The target is a BFN domain-containing protein from Methanosarcinales, possibly just one domain of it: MDEFIPVSVKGVYVINTISGLTPMILITDEERNIMPIYVGMSEGISINLALNNEVTPRPMTHDLMVNAIEGLGARITDVFIDEIHDGTFYARLVLINNGSTLEIDARPSDCISLAIRVNASIMICRSVFESSLITEDELEGMITLDSLL

The starting binder is a nanobody: QVQLQESGGGLVQAGGSLRLSCTTSGRTSRIYILSWFRQAPGEEREFVGAISWYSGDTYYADSVKGRFTISRDNAKNTFYLQMNSLKTEDTAVYYCAALGPGPRNSSGDDGAYWGQGTQVTVSS

This is the structural model for those sequences.
Amino acid sequence: MDEFIPVSVKGVYVINTISGLTPMILITDEERNIMPIYVGMSEGISINLALNNEVTPRPMTHDLMVNAIEGLGARITDVFIDEIHDGTFYARLVLINNGSTLEIDARPSDCISLAIRVNASIMICRSVFESSLITEDELEGMITLDSLL
Amino acid sequence: QVQLQESGGGLVQAGGSLRLSCTTSGRTSRIYILSWFRQAPGEEREFVGAISWYSGDTYYADSVKGRFTISRDNAKNTFYLQMNSLKTEDTAVYYCAALGPGPRNSSGDDGAYWGQGTQVTVSS
């Protein structure tokens, strides 16, 4: 039976390809294994802002989502990245409201952005993580999004 | 296949304290929330509080905030409900429940595992 392991966000990175800059989130376990999640640039910027504790003049989409969830009395407790199908990762956003739970199917990028903002746990199925690791050579070709901004 | 067993219930005087235990066994690596609920006779089941399995963050119903505390053992097999300043209205059967992820594209709380319950009686 597959288990969940805790992971954290190493950062938002880009790699320069023939088709242009490709942004990704690098997530890591306690043993420094690294898995990439490819995202769009807007999702990458949102996650990077949250990682850096940057406050924008107006709430962005993920800020608005936190405000709405908490304004309705719910809390984000956990994010799970629990499936991969044809190169696409699937995630669940878990909310609790007075003992009732709700699991919302969601993109990993949105879940991670919300989790960082509220300090919720990010968990991944071990098999998904281990099947998706990058090598040290692949890591060497990546630069942080911060270095481009 | 998670098994839950509550213990620690009993008779206590108003103003007193009692600590309930919930011992977990089986495939606990799939649990993400442990919750306490209670049910008085003729009443609907009421949420008491919860703890996130991995983060340890706790959540409480308004009726018990400041009086009840949920904690976990370092061994990670037992969770506690410390009940202080008990009132007669806290009299109920107390249940622990564990929630893990359901199948993809299923919704609701069908993934919960429940204990058998333990009686708490608060006398005046």

The site lies mostly on the target's strands, mixing hydrophobic residues such as Phe4, Phe80 and Met123 with charged ones such as Asp82, Arg92 and Glu103. Numbering runs sequentially along each chain, without an antibody scheme. All structures and binding changes here come from computer prediction, not laboratory measurement. Each trial mutates the working design, the best nanobody so far, and is compared with it.

## Trial 1: Gly102Tyr

What does Gly102Tyr do in CDR3? It is predicted to weaken binding greatly. The glycine's backbone hydrogen-bonds to target Arg92, and with tyrosine the nanobody cannot be placed reliably. The loop may need glycine's small size or backbone freedom here.

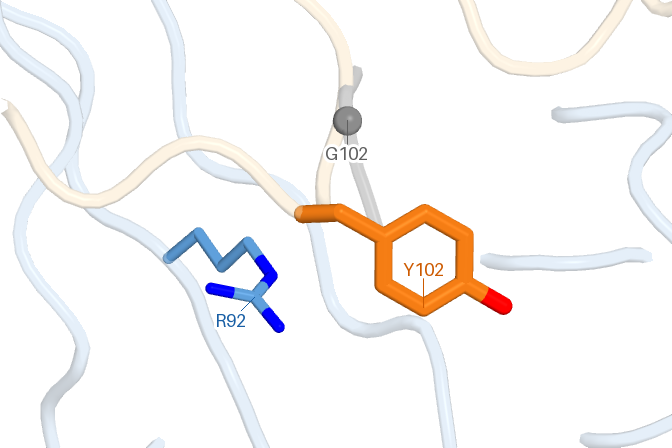
Gly102Tyr is shown with the old residue in gray, the new one in orange and target Arg92 in blue. Only one of the repeated predictions is pictured each time, with dashes for its possible hydrogen bonds; the text goes by what most predictions agree on, which may be fewer bonds.

## Trial 2: Pro103Met

How does Pro103Met fare, one position along? The modelled interaction gets much weaker. Proline only grazes target Arg92, yet the variant has no dependable binding pose, which suggests that the rigid ring helps shape CDR3.

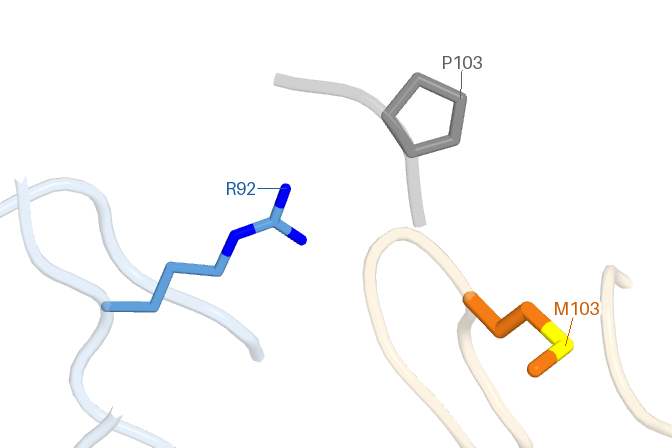
Pro103Met is overlaid on the earlier pose beside target Arg92.

## Trial 3: Arg104Trp

What follows when Arg104Trp makes a CDR3 residue aromatic? The mutation is computed to be highly unfavorable. Arginine forms salt bridges with target Asp82, Glu83 and Asp105, rests against Tyr90 and hydrogen-bonds to the Ala91 backbone. Tryptophan leaves the pose uncertain, probably because it cannot balance that acidic cluster.

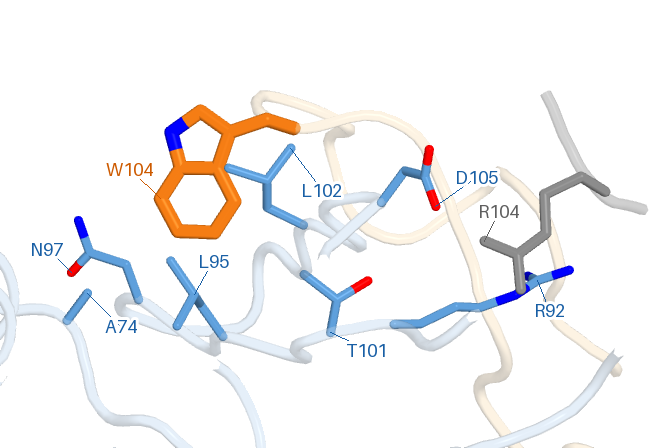
Arg104Trp is laid onto the earlier pose, with target residues including Arg92, Leu95 and Asp105.

## Trial 4: Tyr54Ser

In CDR2, what is the effect of Tyr54Ser? It is expected to reduce affinity sharply. The tyrosine lies against target Met123, and no convincing pose emerges with serine. Serine retains a hydroxyl but presumably lacks the surface to cover a methionine.

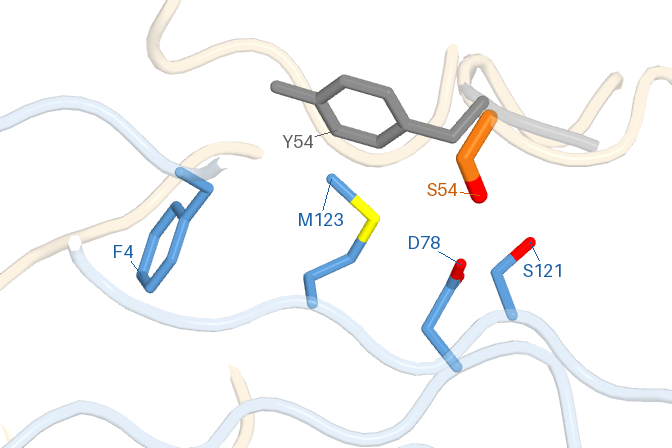
Tyr54Ser is superimposed on the earlier pose near target Phe4, Asp78, Ser121 and Met123.

## Trial 5: Leu99Arg

What if Leu99Arg adds a positive charge to CDR3? The modelled interaction gets stronger, and the mutation enters the working design. Leucine simply rests on target Thr101. Arginine keeps that contact, hydrogen-bonds to the threonine and forms a salt bridge with target Glu103, so it appears to suit this polar patch better. Binder Ile33 also gains contact with target Ile96.

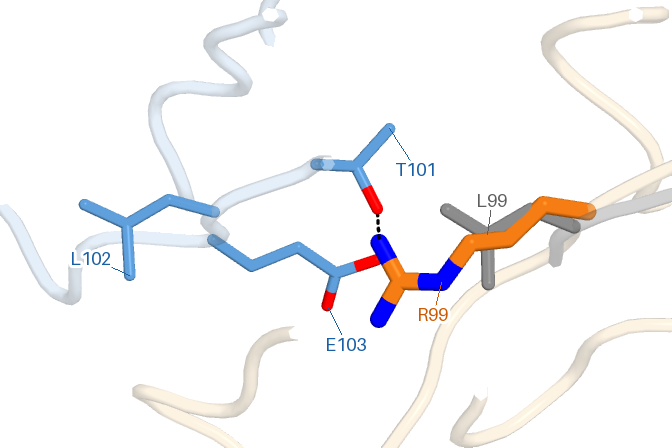
Leu99Arg appears with target Thr101, Leu102 and Glu103.

## Trial 6: Ser55Gly

How does CDR2 respond to Ser55Gly? Predicted binding is essentially unchanged, so serine stays. It only brushes target Ser121, whereas glycine makes a backbone hydrogen bond to that residue. Added flexibility may offset the new bond.

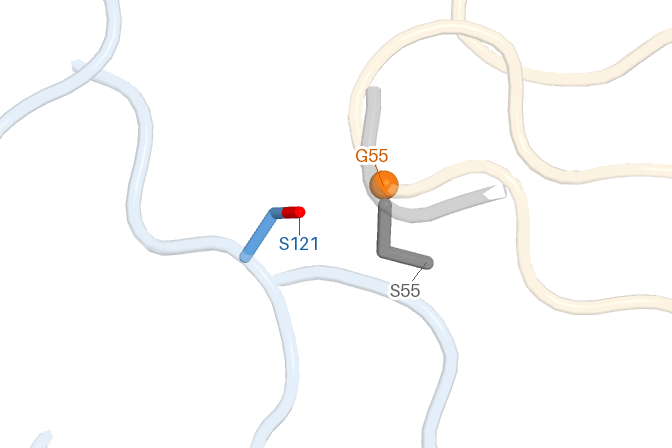
Ser55Gly is drawn next to target Ser121.

## Trial 7: Gly108Glu

What comes of placing an acid in CDR3 with Gly108Glu? This is expected to enhance affinity and is carried forward. The glycine shares a backbone-to-backbone hydrogen bond with target Thr101, while glutamate makes no lasting target contact. Binder Ile33 now meets that threonine, hinting at a small rearrangement, but the contacts do not clearly explain the gain.

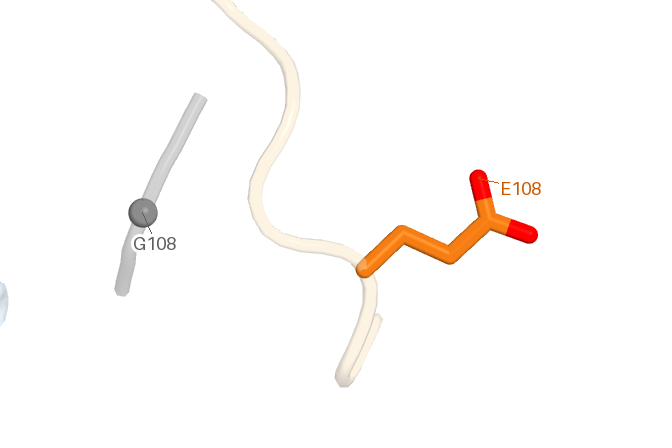
Gly108Glu is shown with the old binder laid onto the new pose and no target residue near enough to draw.

## Trial 8: Arg104Glu

What happens when Arg104Glu reverses a CDR3 charge? Binding is predicted to weaken severely. Arginine pairs with target Asp82, Glu83 and Asp105, though it also sits near the positive Arg92. Glutamate yields no reliable pose, probably because repulsion from the acids outweighs any attraction to target Arg92.

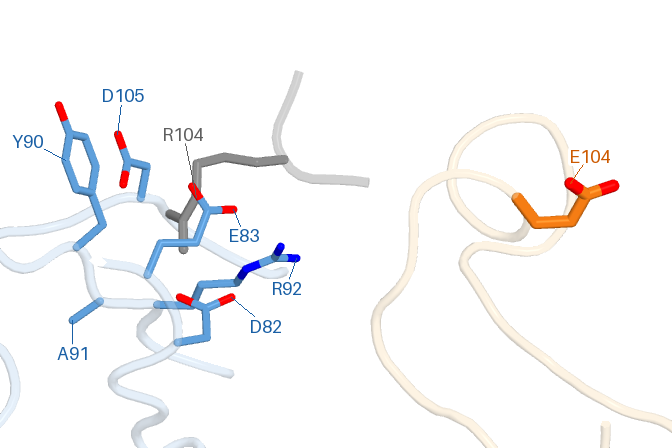
Arg104Glu is overlaid on the earlier pose among target Asp82, Glu83, Arg92 and Asp105.

## Trial 9: Arg104Met

And Arg104Met, which offers a long, neutral side chain? It is computed to be strongly unfavorable. Methionine holds no steady contact where arginine has salt bridges, and a backbone hydrogen bond from binder Gly102 to target Glu103 disappears. Length alone seems insufficient.

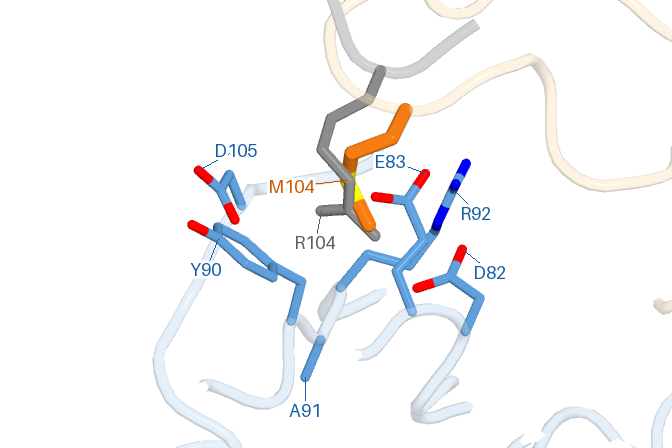
Arg104Met is seen with target Asp82, Glu83, Tyr90 and Asp105.

## Trial 10: Gly111Tyr

Near the end of CDR3, what does Gly111Tyr change? The modelled interaction becomes far weaker. The glycine has no persistent target contact and the variant has no trustworthy pose, so contacts offer no explanation. A bulky ring might disturb the loop's shape.

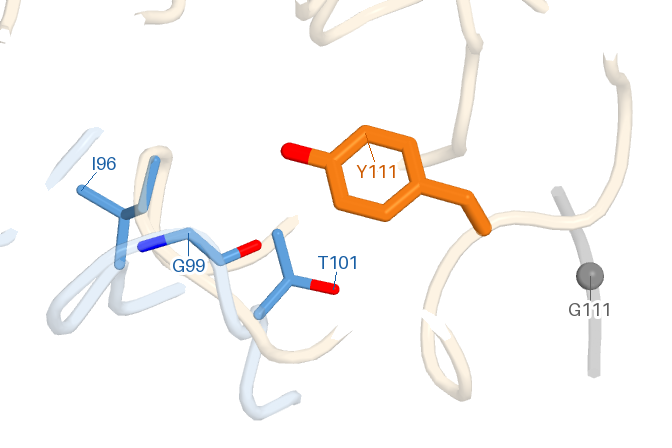
Gly111Tyr is laid onto the earlier pose near target Ile96, Gly99 and Thr101.

## Trial 11: Arg30Tyr

How does Arg30Tyr play out in CDR1? It is expected to reduce affinity. Arginine touches target Phe4 and holds target Asp2 through a salt bridge and a hydrogen bond to its backbone. Tyrosine lies against target Met1 and Phe4, but this packing apparently does not replace the polar links.

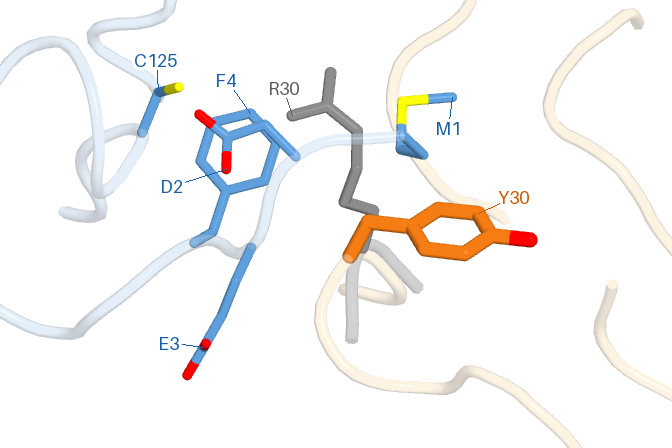
Arg30Tyr appears beside target Met1, Asp2, Glu3 and Phe4.

## Trial 12: Tyr54Gly

What if Tyr54Gly removes a CDR2 side chain altogether? The mutation is computed to be unfavorable. Tyrosine now covers target Phe4 and Met123, whereas glycine hardly reaches target Ser121. Binder Ile33, Gly102 and Arg104 also lose contacts with target Thr101, Glu103 and Tyr90, respectively. Together with the serine variant, this suggests that the ring helps seat the nanobody.

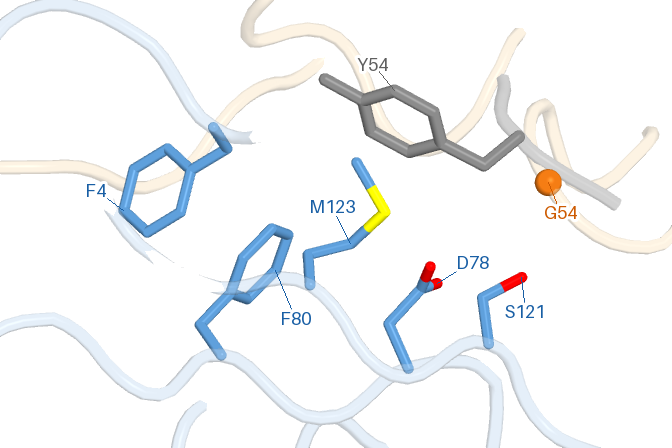
Tyr54Gly is shown with target Phe4, Phe80, Ser121 and Met123.

## Trial 13: Arg104Asn

Where does Arg104Asn lead, with a short polar side chain in CDR3? It is predicted to weaken binding greatly. Asparagine merely skims target Glu83 and replaces none of arginine's salt bridges. Like the other replacements here, it lacks the positive charge that the acidic cluster seems to require.

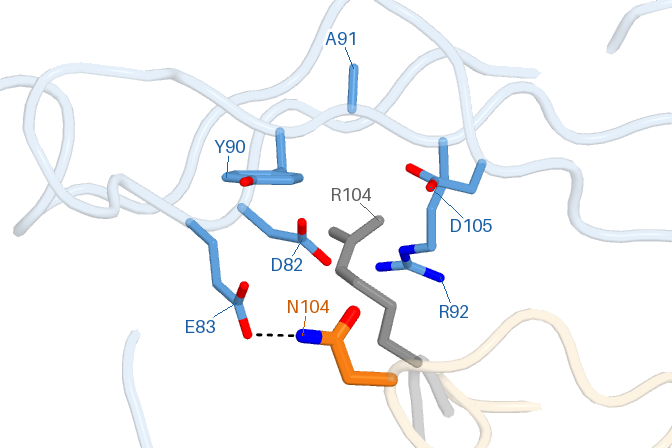
Arg104Asn is drawn among target Asp82, Glu83, Tyr90 and Asp105.

## Trial 14: Tyr32Arg

What results when Tyr32Arg trades a CDR1 ring for a charge? The modelled interaction gets weaker. Tyrosine sits against target Phe80, Val94 and Glu103, hydrogen-bonding to the last. Arginine forms a salt bridge with that glutamate but leaves Val94. Binder Tyr54 gains target Phe80, while binder Ser29 and Arg30 lose packing near the target's N-terminus. The lost packing probably outweighs the new charge pair.

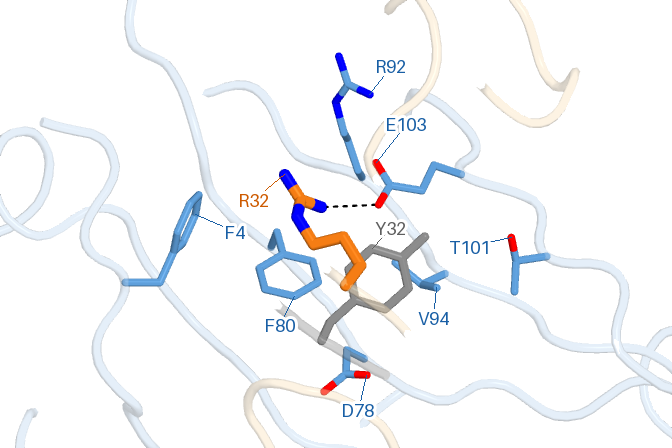
Tyr32Arg is seen with target Phe4, Phe80, Val94 and Glu103.

## Trial 15: Pro101Met

How does Pro101Met fare in CDR3? It is predicted to strengthen binding greatly and joins the working design. Proline contacts only target Phe4, while methionine also reaches target Phe80, Arg92 and Glu103. Binder Tyr54 gains contact with target Phe80 too. The flexible, nonpolar chain likely fills space well enough to offset two costs: binder Gly102 loses its hydrogen bond to target Glu103, and binder Arg30 comes near the like-charged target Arg92.

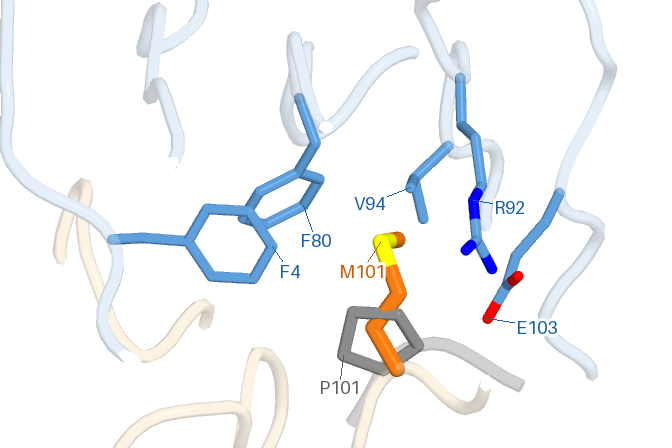
Pro101Met appears with target Phe4, Phe80, Arg92, Val94 and Glu103.

## Trial 16: Tyr32Arg

With Met101 in the binder, what does Tyr32Arg do? It is expected to reduce affinity sharply and is set aside. Arginine pairs with target Glu103 and retains Phe80 and Val94, but loses tyrosine's contact with target Thr101. Binder Ser29 and Met101 lose packing against target Glu3 and Glu103, respectively, and binder Arg30 loses its hydrogen bond to target Asp2. Both trials of this mutation suggest that tyrosine helps position its neighbors.

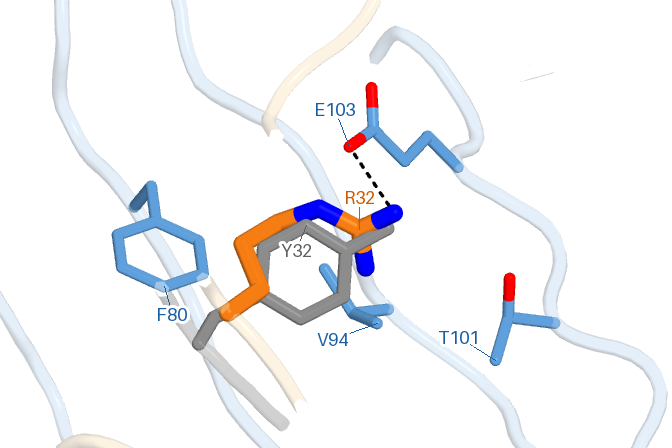
Tyr32Arg is shown beside target Phe80, Val94, Thr101 and Glu103.

## The resulting design

The best design carries Leu99Arg + Pro101Met + Gly108Glu. Its interface is confidently modelled, and it is predicted to bind far more strongly than the start.

Its sequence is: QVQLQESGGGLVQAGGSLRLSCTTSGRTSRIYILSWFRQAPGEEREFVGAISWYSGDTYYADSVKGRFTISRDNAKNTFYLQMNSLKTEDTAVYYCAARGMGPRNSSEDDGAYWGQGTQVTVSS

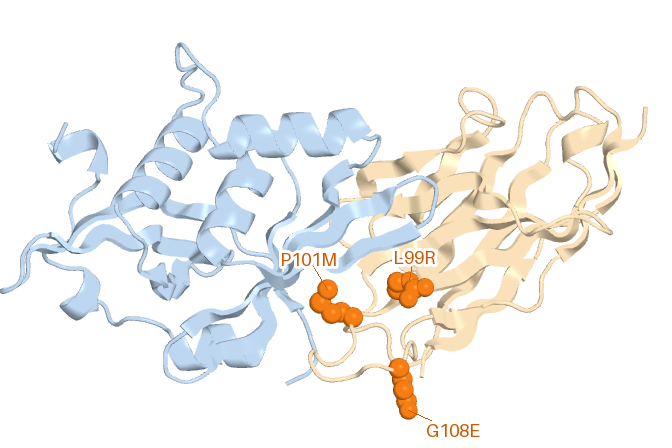
The whole complex shows the target in pale blue and the binder in pale orange, with side chains that differ from the start as orange spheres.

Against this target, the predictions favor a binder that packs around the hydrophobic residues and offers arginines to selected polar patches. Binder Arg104 faces target Asp82, Glu83 and Asp105, and no replacement tried comes close. Arginine is also preferred at binder position 30, beside target Asp2, and at position 99, beside target Thr101. For packing, the predictions favor binder Met101 over target Phe4 and Phe80, with aromatic rings at binder positions 32 and 54 covering target Phe80, Val94 and Met123. Binder Ile33, Phe47, Ser52 and Tyr59 also line the interface, though no trial varies them.

The predictions further favor glutamate at binder position 108, for unclear reasons. They argue against bulky rings at binder Gly102 and Gly111, methionine in place of Pro103, shrinking Tyr54, or giving up Tyr32 for the sake of a salt bridge.